A serine in a helix, flanked by an aspartate and a leucine, marks the site where this nanobody meets its target, Holo, from an unclassified Streptomyces. Every structure here is a model, and every judgment about binding comes from computation rather than experiment.

The target sequence is MSRPVTQVKEWILRRHPDRSDIPADLDLIENRLIDSLAFAEFLFLLEELSGRSIDRDNLQVDDFRTLTSIEEKFLGVVAR

The starting nanobody is QVQLVESGGGLVQAGGSLRLSCVVSGSNFNVLFAGWYRQAPGKQRELVAAILGDYMTDYVDSVKGRFTISKDNAKKTVYLQMNSLKPEDTADYFCNLIIFGSGLEQVWGQGTQVTVSS

Predicted complex (target, then binder):
């Protein structure tokens, strides 16, 4: 069973078959690995993987720029 | 409770223009994602334009170059400028937001009808 952040990486890679890996600090938004058309689906994936409702009052684009930031801000609690 | 009200639809001749507005009430309008969807009779609702943050916009191929999504944070309004309209653009148009609360929540308006005559 893969870690939640690995599942996020795999979801992104499936949408970009020309890329074999994503470094943890690569900017996903600047590199168009996540665009605005895919963004709603991506957010619901994060909520599902986190195992809880995302309840931050002040979400920003910067929160989603790297796999490192995504893991720290949304995926730090993985216990079931 | 957040509410969305779309306006700006109507009957227009092919080649014409309309500007749709989606006014948000009941929140501080810190909207991370907004999208315009459309639904033609007998078809599934489809996303046609989206904006992430203040400036990152994307469109489906069928409307690219003709439609422009934008928002005005001071007016708590999301816009869809529709130019060079075609009969194929005839549909109900719906504004959708993802808002912050006790969880992620999608909020939908009731829609505004656009009819493009040939």
């Amino acid at each position: 069973m893969s870690r939640p952040v690995t599942q996020v990486k795999e979801w992104i890679l499936r949408r970009h078959p020309d890329r074999s890996d994503i470094p943890a600090d690569l900017d996903l938004i600047e590199n168009r690995l996540i665009d605005s058309l895919a963004f709603a689906e991506f957010l619901f994936l994060l909520e599902e993987l986190s195992g809880r409702s995302i309840d931050r009052d002040n979400l920003q684009v910067d929160d989603f720029r790297t796999l490192t930031s995504i893991e720290e801000k949304f995926l730090g609690v993985v216990a079931r | 409770q957040v509410q969305l009200v779309e306006s700006g639809g109507g009957l227009v001749q092919a080649g014409g223009s309309l500007r749709l507005s989606c006014v948000v009430s009941g929140s501080n309008f810190n909207v991370l994602f907004a999208g315009w969807y459309r639904q033609a009779p007998g078809k599934q609702r489809e996303l046609v334009a989206a904006i992430l943050g203040d400036y990152m916009t994307d469109y489906v191929d069928s409307v690219k170059g003709r439609f422009t999504i934008s928002k005005d944070n001071a007016k708590k309004t999301v816009y869809l400028q529709m130019n060079s309209l075609k009969p194929e653009d005839t549909a109900d148009y719906f504004c959708n937001l993802i808002i912050f609360g006790s969880g992620l929540e999608q909020v939908w308006g009731q829609g505004t009808q656009v009819t493009v005559s040939s």

Positions run sequentially along each chain, without an antibody numbering scheme. The serine is target S36, and the binder's CDR2 gathers around it and its neighbors D35 and L37. CDR1 lies against target F39, while CDR3 reaches target L43 and the loop around L59. Each variant is compared with the parent sequence, the best design so far, which at first is the starting nanobody.

What happens with L to V at position 32 and D to L at position 58? The pair is predicted to impair binding severely. In the parent sequence, binder L32 rests on target F39, Q60, V61 and F64, while D58 forms a salt bridge with target R32 and hydrogen bonds with S36. Valine is shorter, and leucine lacks a polar side chain. The variant cannot be placed reliably on the target, and the blame cannot be divided between the substitutions.

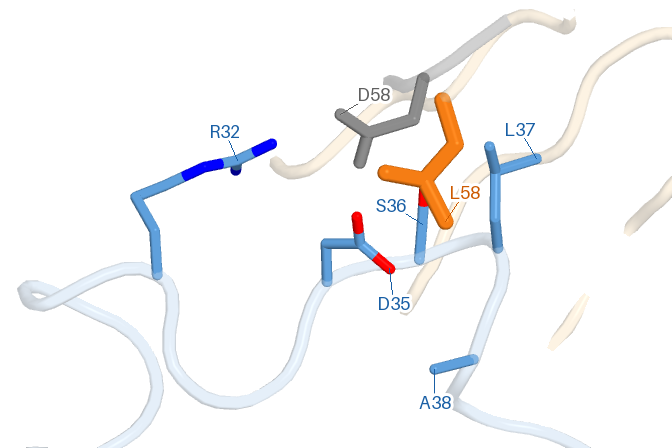
D to L at position 58, overlaid on the earlier pose near target R32, D35, S36 and L37, with the old side chain gray, the new one orange and target residues blue. Dashes in these pictures mark polar contacts in a single prediction; a bond that most other predictions lack is treated as absent in the text.

How does L to T at position 32 fare alongside L to V at position 52? The result is a large predicted loss. Both binder leucines touch target F39 and V61, and L52 also meets S36. Shorter side chains may leave this greasy patch poorly covered, but the model settles on no dependable arrangement and neither substitution is isolated.

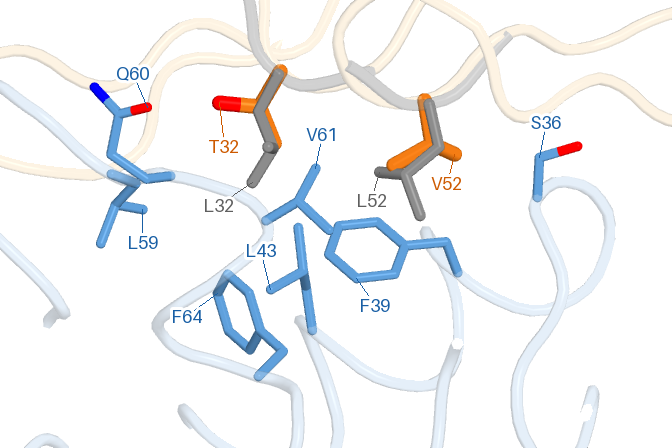
L to T at position 32 and L to V at position 52, overlaid on the earlier pose near target S36, F39 and V61.

What does E to R at position 105 do? It is predicted to improve binding, and the variant becomes the parent sequence. Neither side chain at this CDR3 position touches the target consistently, and binder L32 loses contact with target Q60. Reversing the charge might suit a target rich in acidic residues, but the contacts do not explain the gain.

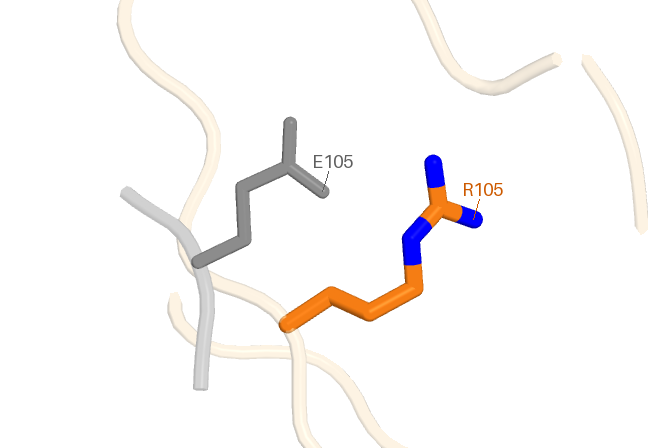
E to R at position 105, with no target residue near enough to draw.

What comes of Q to S at position 106? It is predicted to be harmless, but the parent sequence stays. Serine touches target F44 as glutamine does, suggesting that the longer side chain is dispensable. Binder L104 gains contact with F44 and a backbone hydrogen bond to target E47, while binder M56 leaves target D35.

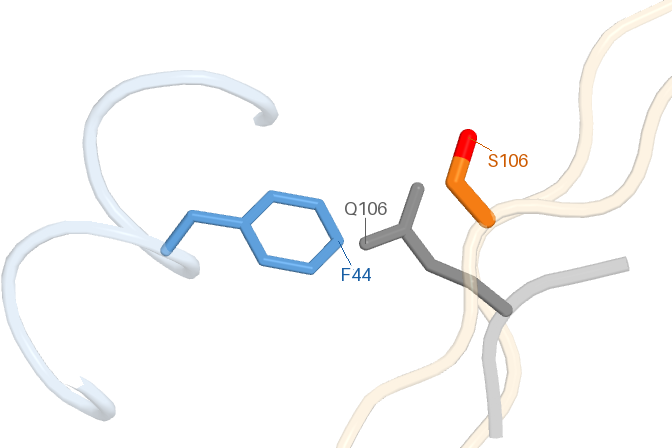
Q to S at position 106, beside target F44.

How about D to T at position 58? This variant ranks far lower, with no trustworthy placement on the target. Threonine can form hydrogen bonds, but it lacks the charge that pairs with target R32 and probably cannot reproduce aspartate's fit against S36. Changing this position alone is enough to unsettle the modelled complex.

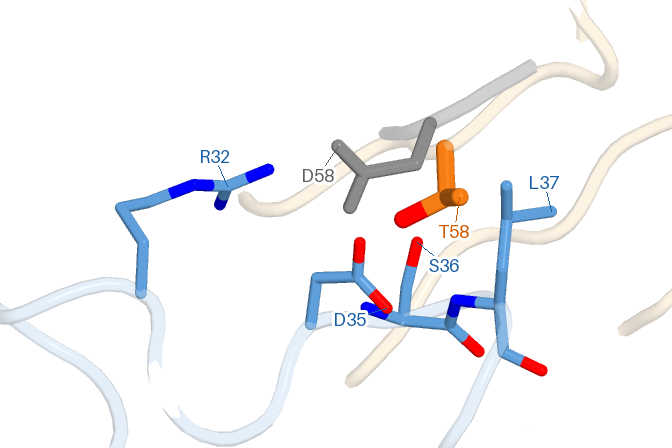
D to T at position 58, overlaid on the earlier pose near target R32, D35, S36 and L37.

What follows from T to L at position 57 with F to I at position 100? Together they are predicted to diminish binding. Position 57 only grazes target S36 before and after, and isoleucine keeps phenylalanine's contact with target L59. Binder Y55 even adds a hydrogen bond to target R65. These contacts neither account for the loss nor single out its source.

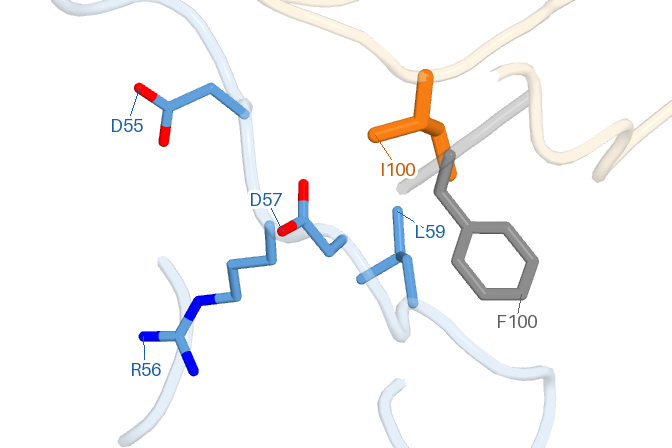
F to I at position 100, near target D55, R56, D57 and L59.

Where does L to Y at position 32 lead? It brings a predicted loss. The parent's leucine touches target F39, L59 and F64, whereas tyrosine retains only L59. Binder L52 also leaves target S36 and V61, and CDR3 trades its contact with target I54 for others, including R56. The bulky ring probably fits this hydrophobic patch poorly and displaces its neighbors.

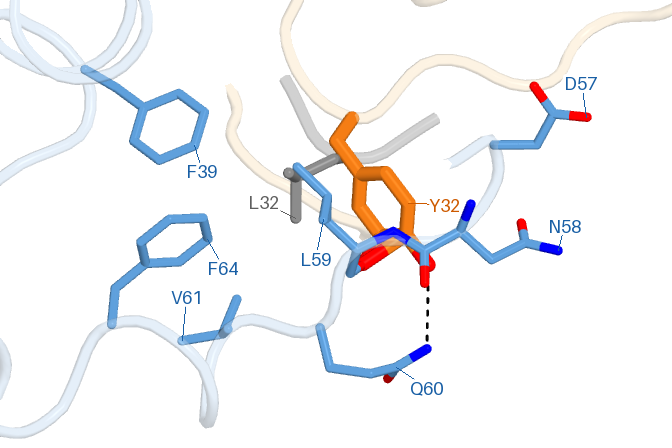
L to Y at position 32, near target F39, L59, V61 and F64.

What is the effect of D to Q at position 58? It is predicted to be very harmful, and no reliable complex emerges. Glutamine is polar, but it is neutral and longer than aspartate. It cannot form the salt bridge to target R32, and its amide may overshoot the hydrogen-bonding groups of S36.

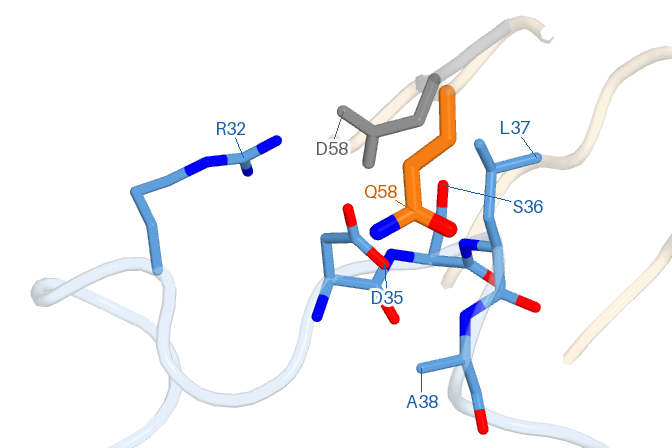
D to Q at position 58, overlaid on the earlier pose near target R32, D35, S36 and L37.

How do L to D at position 104 and Q to I at position 106 perform together? The variant ranks lower. Binder L104 lies on target L43 and I54, but aspartate gives up both and instead hydrogen bonds through its backbone to target R56. Isoleucine loses glutamine's contact with target F44, and binder L52 leaves target V61. A charge seems ill suited to the greasy surface under position 104, though either substitution could contribute.

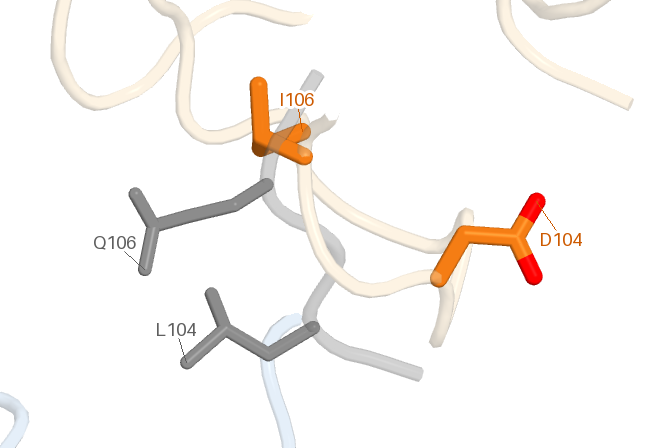
L to D at position 104 and Q to I at position 106, with the old binder overlaid on the new pose and no target residue near enough to draw.

What about G to Q at position 103? It is predicted to impair binding. The binder's glycine brushes target I54 and D55, while glutamine finds no lasting partner. CDR3 may need glycine's flexibility or small size here, although such faint contacts offer little evidence.

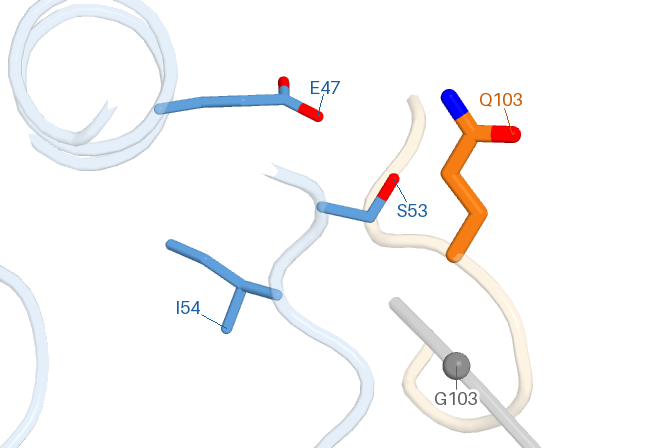
G to Q at position 103, with the old binder overlaid on the new pose near target E47, S53 and I54.

What does D to E at position 58 bring? The predicted loss is large, and the binder's placement is again uncertain. Glutamate keeps the negative charge and adds just one methylene group. Taken with the other replacements here, this suggests that charge is not enough: aspartate's short reach probably lets it engage target R32 and S36 together.

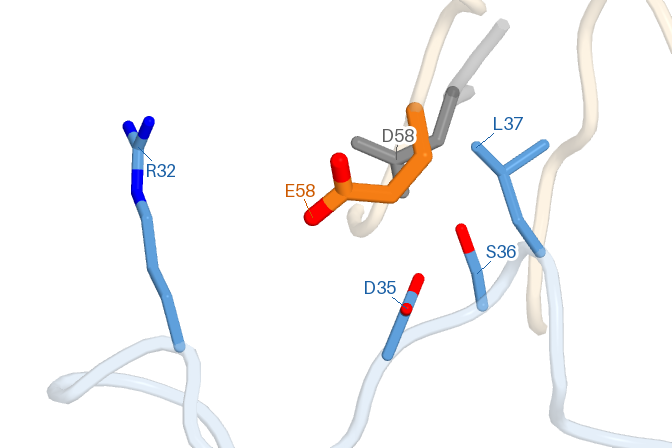
D to E at position 58, near target R32, D35, S36 and L37.

How does L to Y at position 104 turn out? Predicted binding is about unchanged, so leucine stays. Tyrosine keeps the contact with target L43 and exchanges I54 for E47, while binder Q106 leaves target F44. The position seems to accept different large side chains that can cover L43.

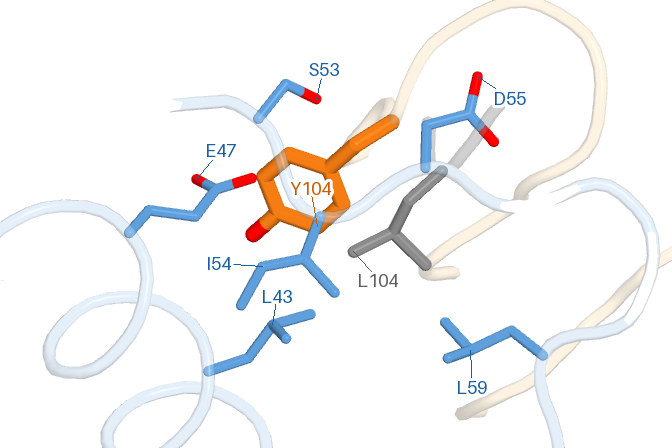
L to Y at position 104, near target L43, E47 and I54.

What results from A to T at position 50? The substitution is predicted to be harmful. Both residues sit against target S36 and L37, but alanine's backbone hydrogen bond to S36 gives way to one from the threonine side chain. Binder L104 also shifts from target I54 toward F44 and E47. Space beside S36 may be too tight for a branched residue, even one offering a hydrogen bond.

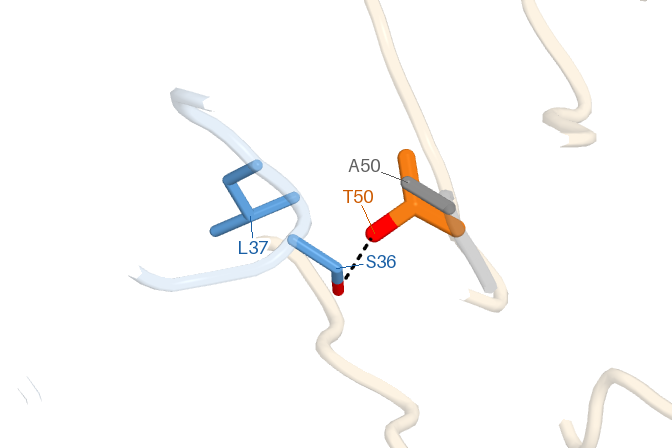
A to T at position 50, beside target S36 and L37.

What happens with F to V at position 100? This is predicted to boost binding, and valine joins R105 in the parent sequence. It preserves the contact with target L59, while binder L32 regains target Q60. The aromatic ring appears unnecessary, and a compact residue may let the loops settle better. Isoleucine's earlier loss came alongside another substitution, so it does not establish a size rule.

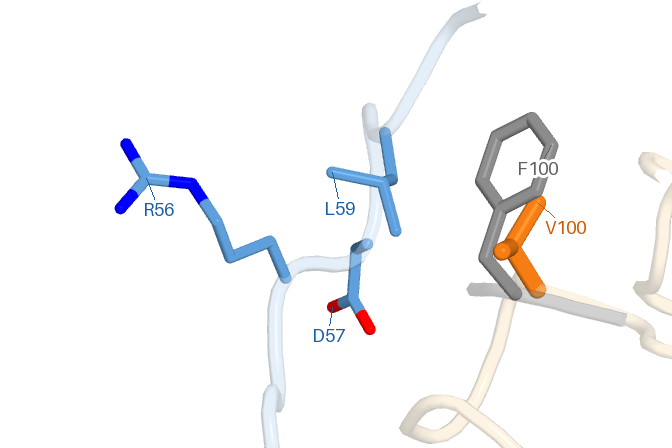
F to V at position 100, near target R56, D57 and L59.

How does Y to S at position 59 compare? It ranks about level and is not carried forward. Tyrosine and serine both merely skim target L37, which binder V60 now touches. The ring probably contributes little at this edge of the interface.

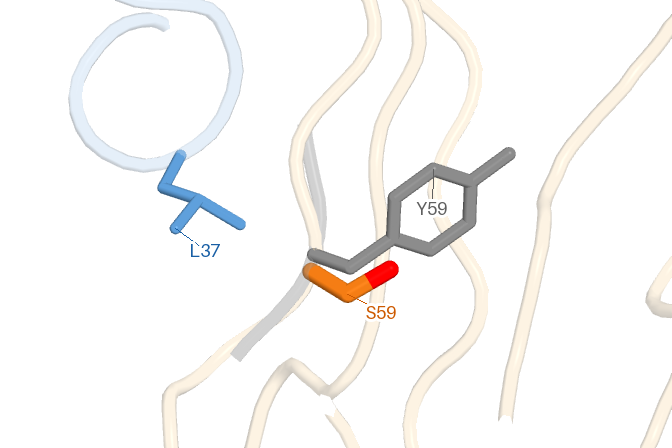
Y to S at position 59, beside target L37.

What comes of M to R at position 56? It is predicted to diminish binding sharply. Binder M56 rests on target I29. Arginine instead hydrogen bonds to the I29 backbone and, through its own backbone, to S36, but presses against the like charge of target R32. Binder A50 and D58 lose their backbone hydrogen bonds to S36, and A50 leaves target L37. Repulsion and disturbed CDR2 packing plausibly outweigh the new bonds.

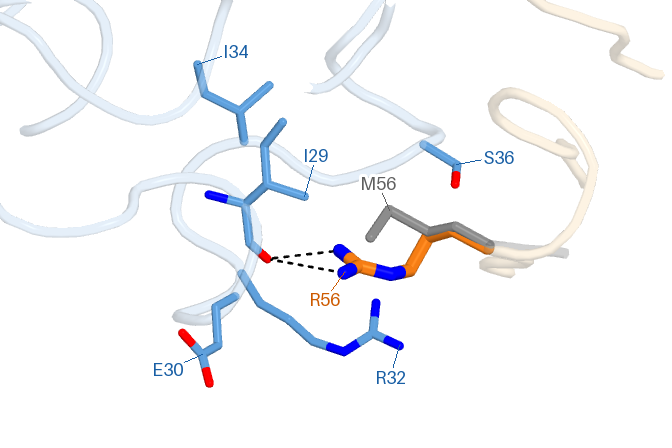
M to R at position 56, near target I29, E30, R32 and S36.

What do F to H at position 33 and T to R at position 57 do together? They are predicted to be helpful, and both enter the parent sequence. Binder F33 touches target F39 and A40. Histidine keeps F39, trades A40 for S36 and hydrogen bonds to the S36 backbone. Arginine only brushes target R32 and S36, while binder V100 gains target D57. A ring that can both pack and hydrogen bond is a plausible explanation, but neither substitution is tested alone.

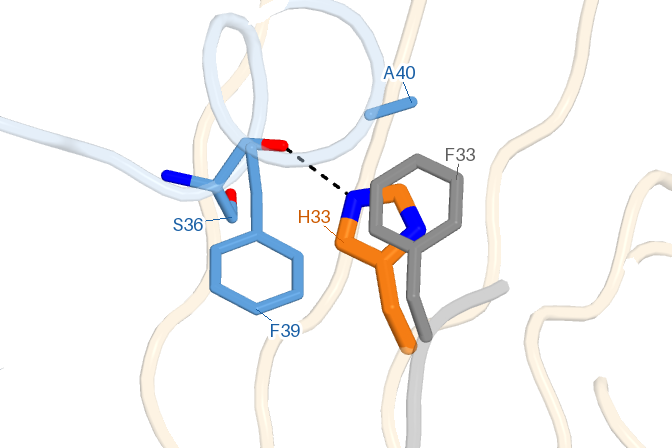
F to H at position 33, near target S36, F39 and A40.

How does M to R at position 56 fare in this new parent sequence? The variant ranks lower, so methionine stays. Arginine gives up the packing on target I29 and forms a salt bridge with target E30, yet still crowds target R32. Binder A50 again leaves target L37, and binder V100 and G103 lose target D57. In both backgrounds, a positive charge beside R32 appears to cost more than its new partners repay.

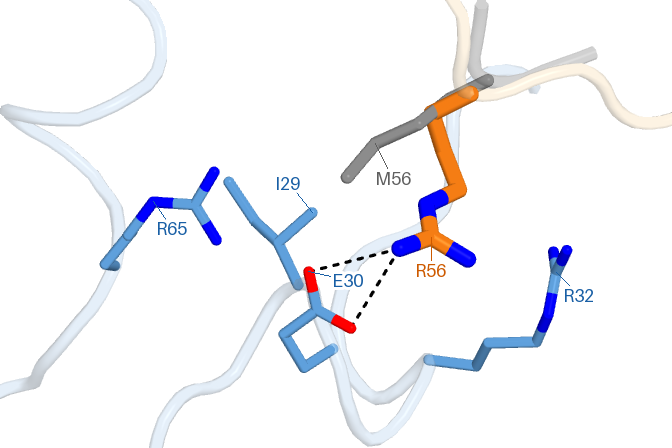
M to R at position 56, near target I29, E30, R32 and R65.

The best design overall carries F to H at position 33, T to R at position 57, F to V at position 100 and E to R at position 105. It ranks far higher than the starting nanobody, and its interface is modelled with confidence.

Its sequence is QVQLVESGGGLVQAGGSLRLSCVVSGSNFNVLHAGWYRQAPGKQRELVAAILGDYMRDYVDSVKGRFTISKDNAKKTVYLQMNSLKPEDTADYFCNLIIVGSGLRQVWGQGTQVTVSS

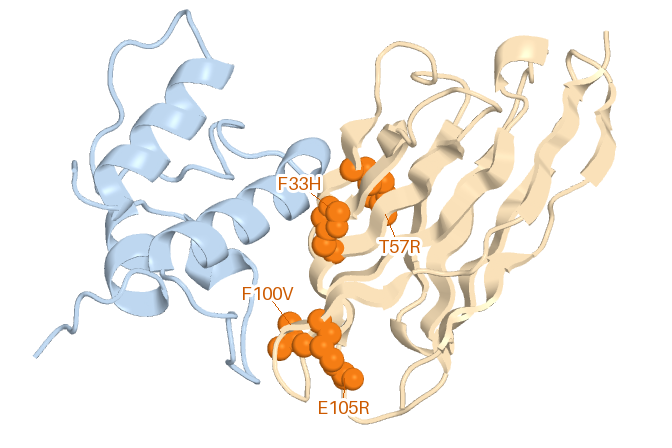
The final complex, with the target pale blue, the binder pale orange and side chains that differ from the start shown as orange spheres.

The predictions favor a precise polar fit around target S36. Binder position 58 needs aspartate, which pairs with target R32 and hydrogen bonds to S36; even glutamate is a poor substitute. Position 50 is best left as small alanine, and position 56 as uncharged methionine against target I29. Histidine at position 33 adds a hydrogen bond to S36, though its support comes only in combination with arginine at position 57.

Around this center, the models favor hydrophobic side chains: leucines at binder positions 32 and 52 over target F39 and V61, valine at position 100 against target L59, and leucine or tyrosine at position 104 over target L43. They also prefer glycine at position 103 and, for reasons the contacts leave open, arginine at position 105. Binder positions 59 and 106 each tolerate serine. The changes predicted to be best avoided are replacing D58, adding bulk at positions 32, 50 or 103, and putting a positive charge at position 56 beside target R32.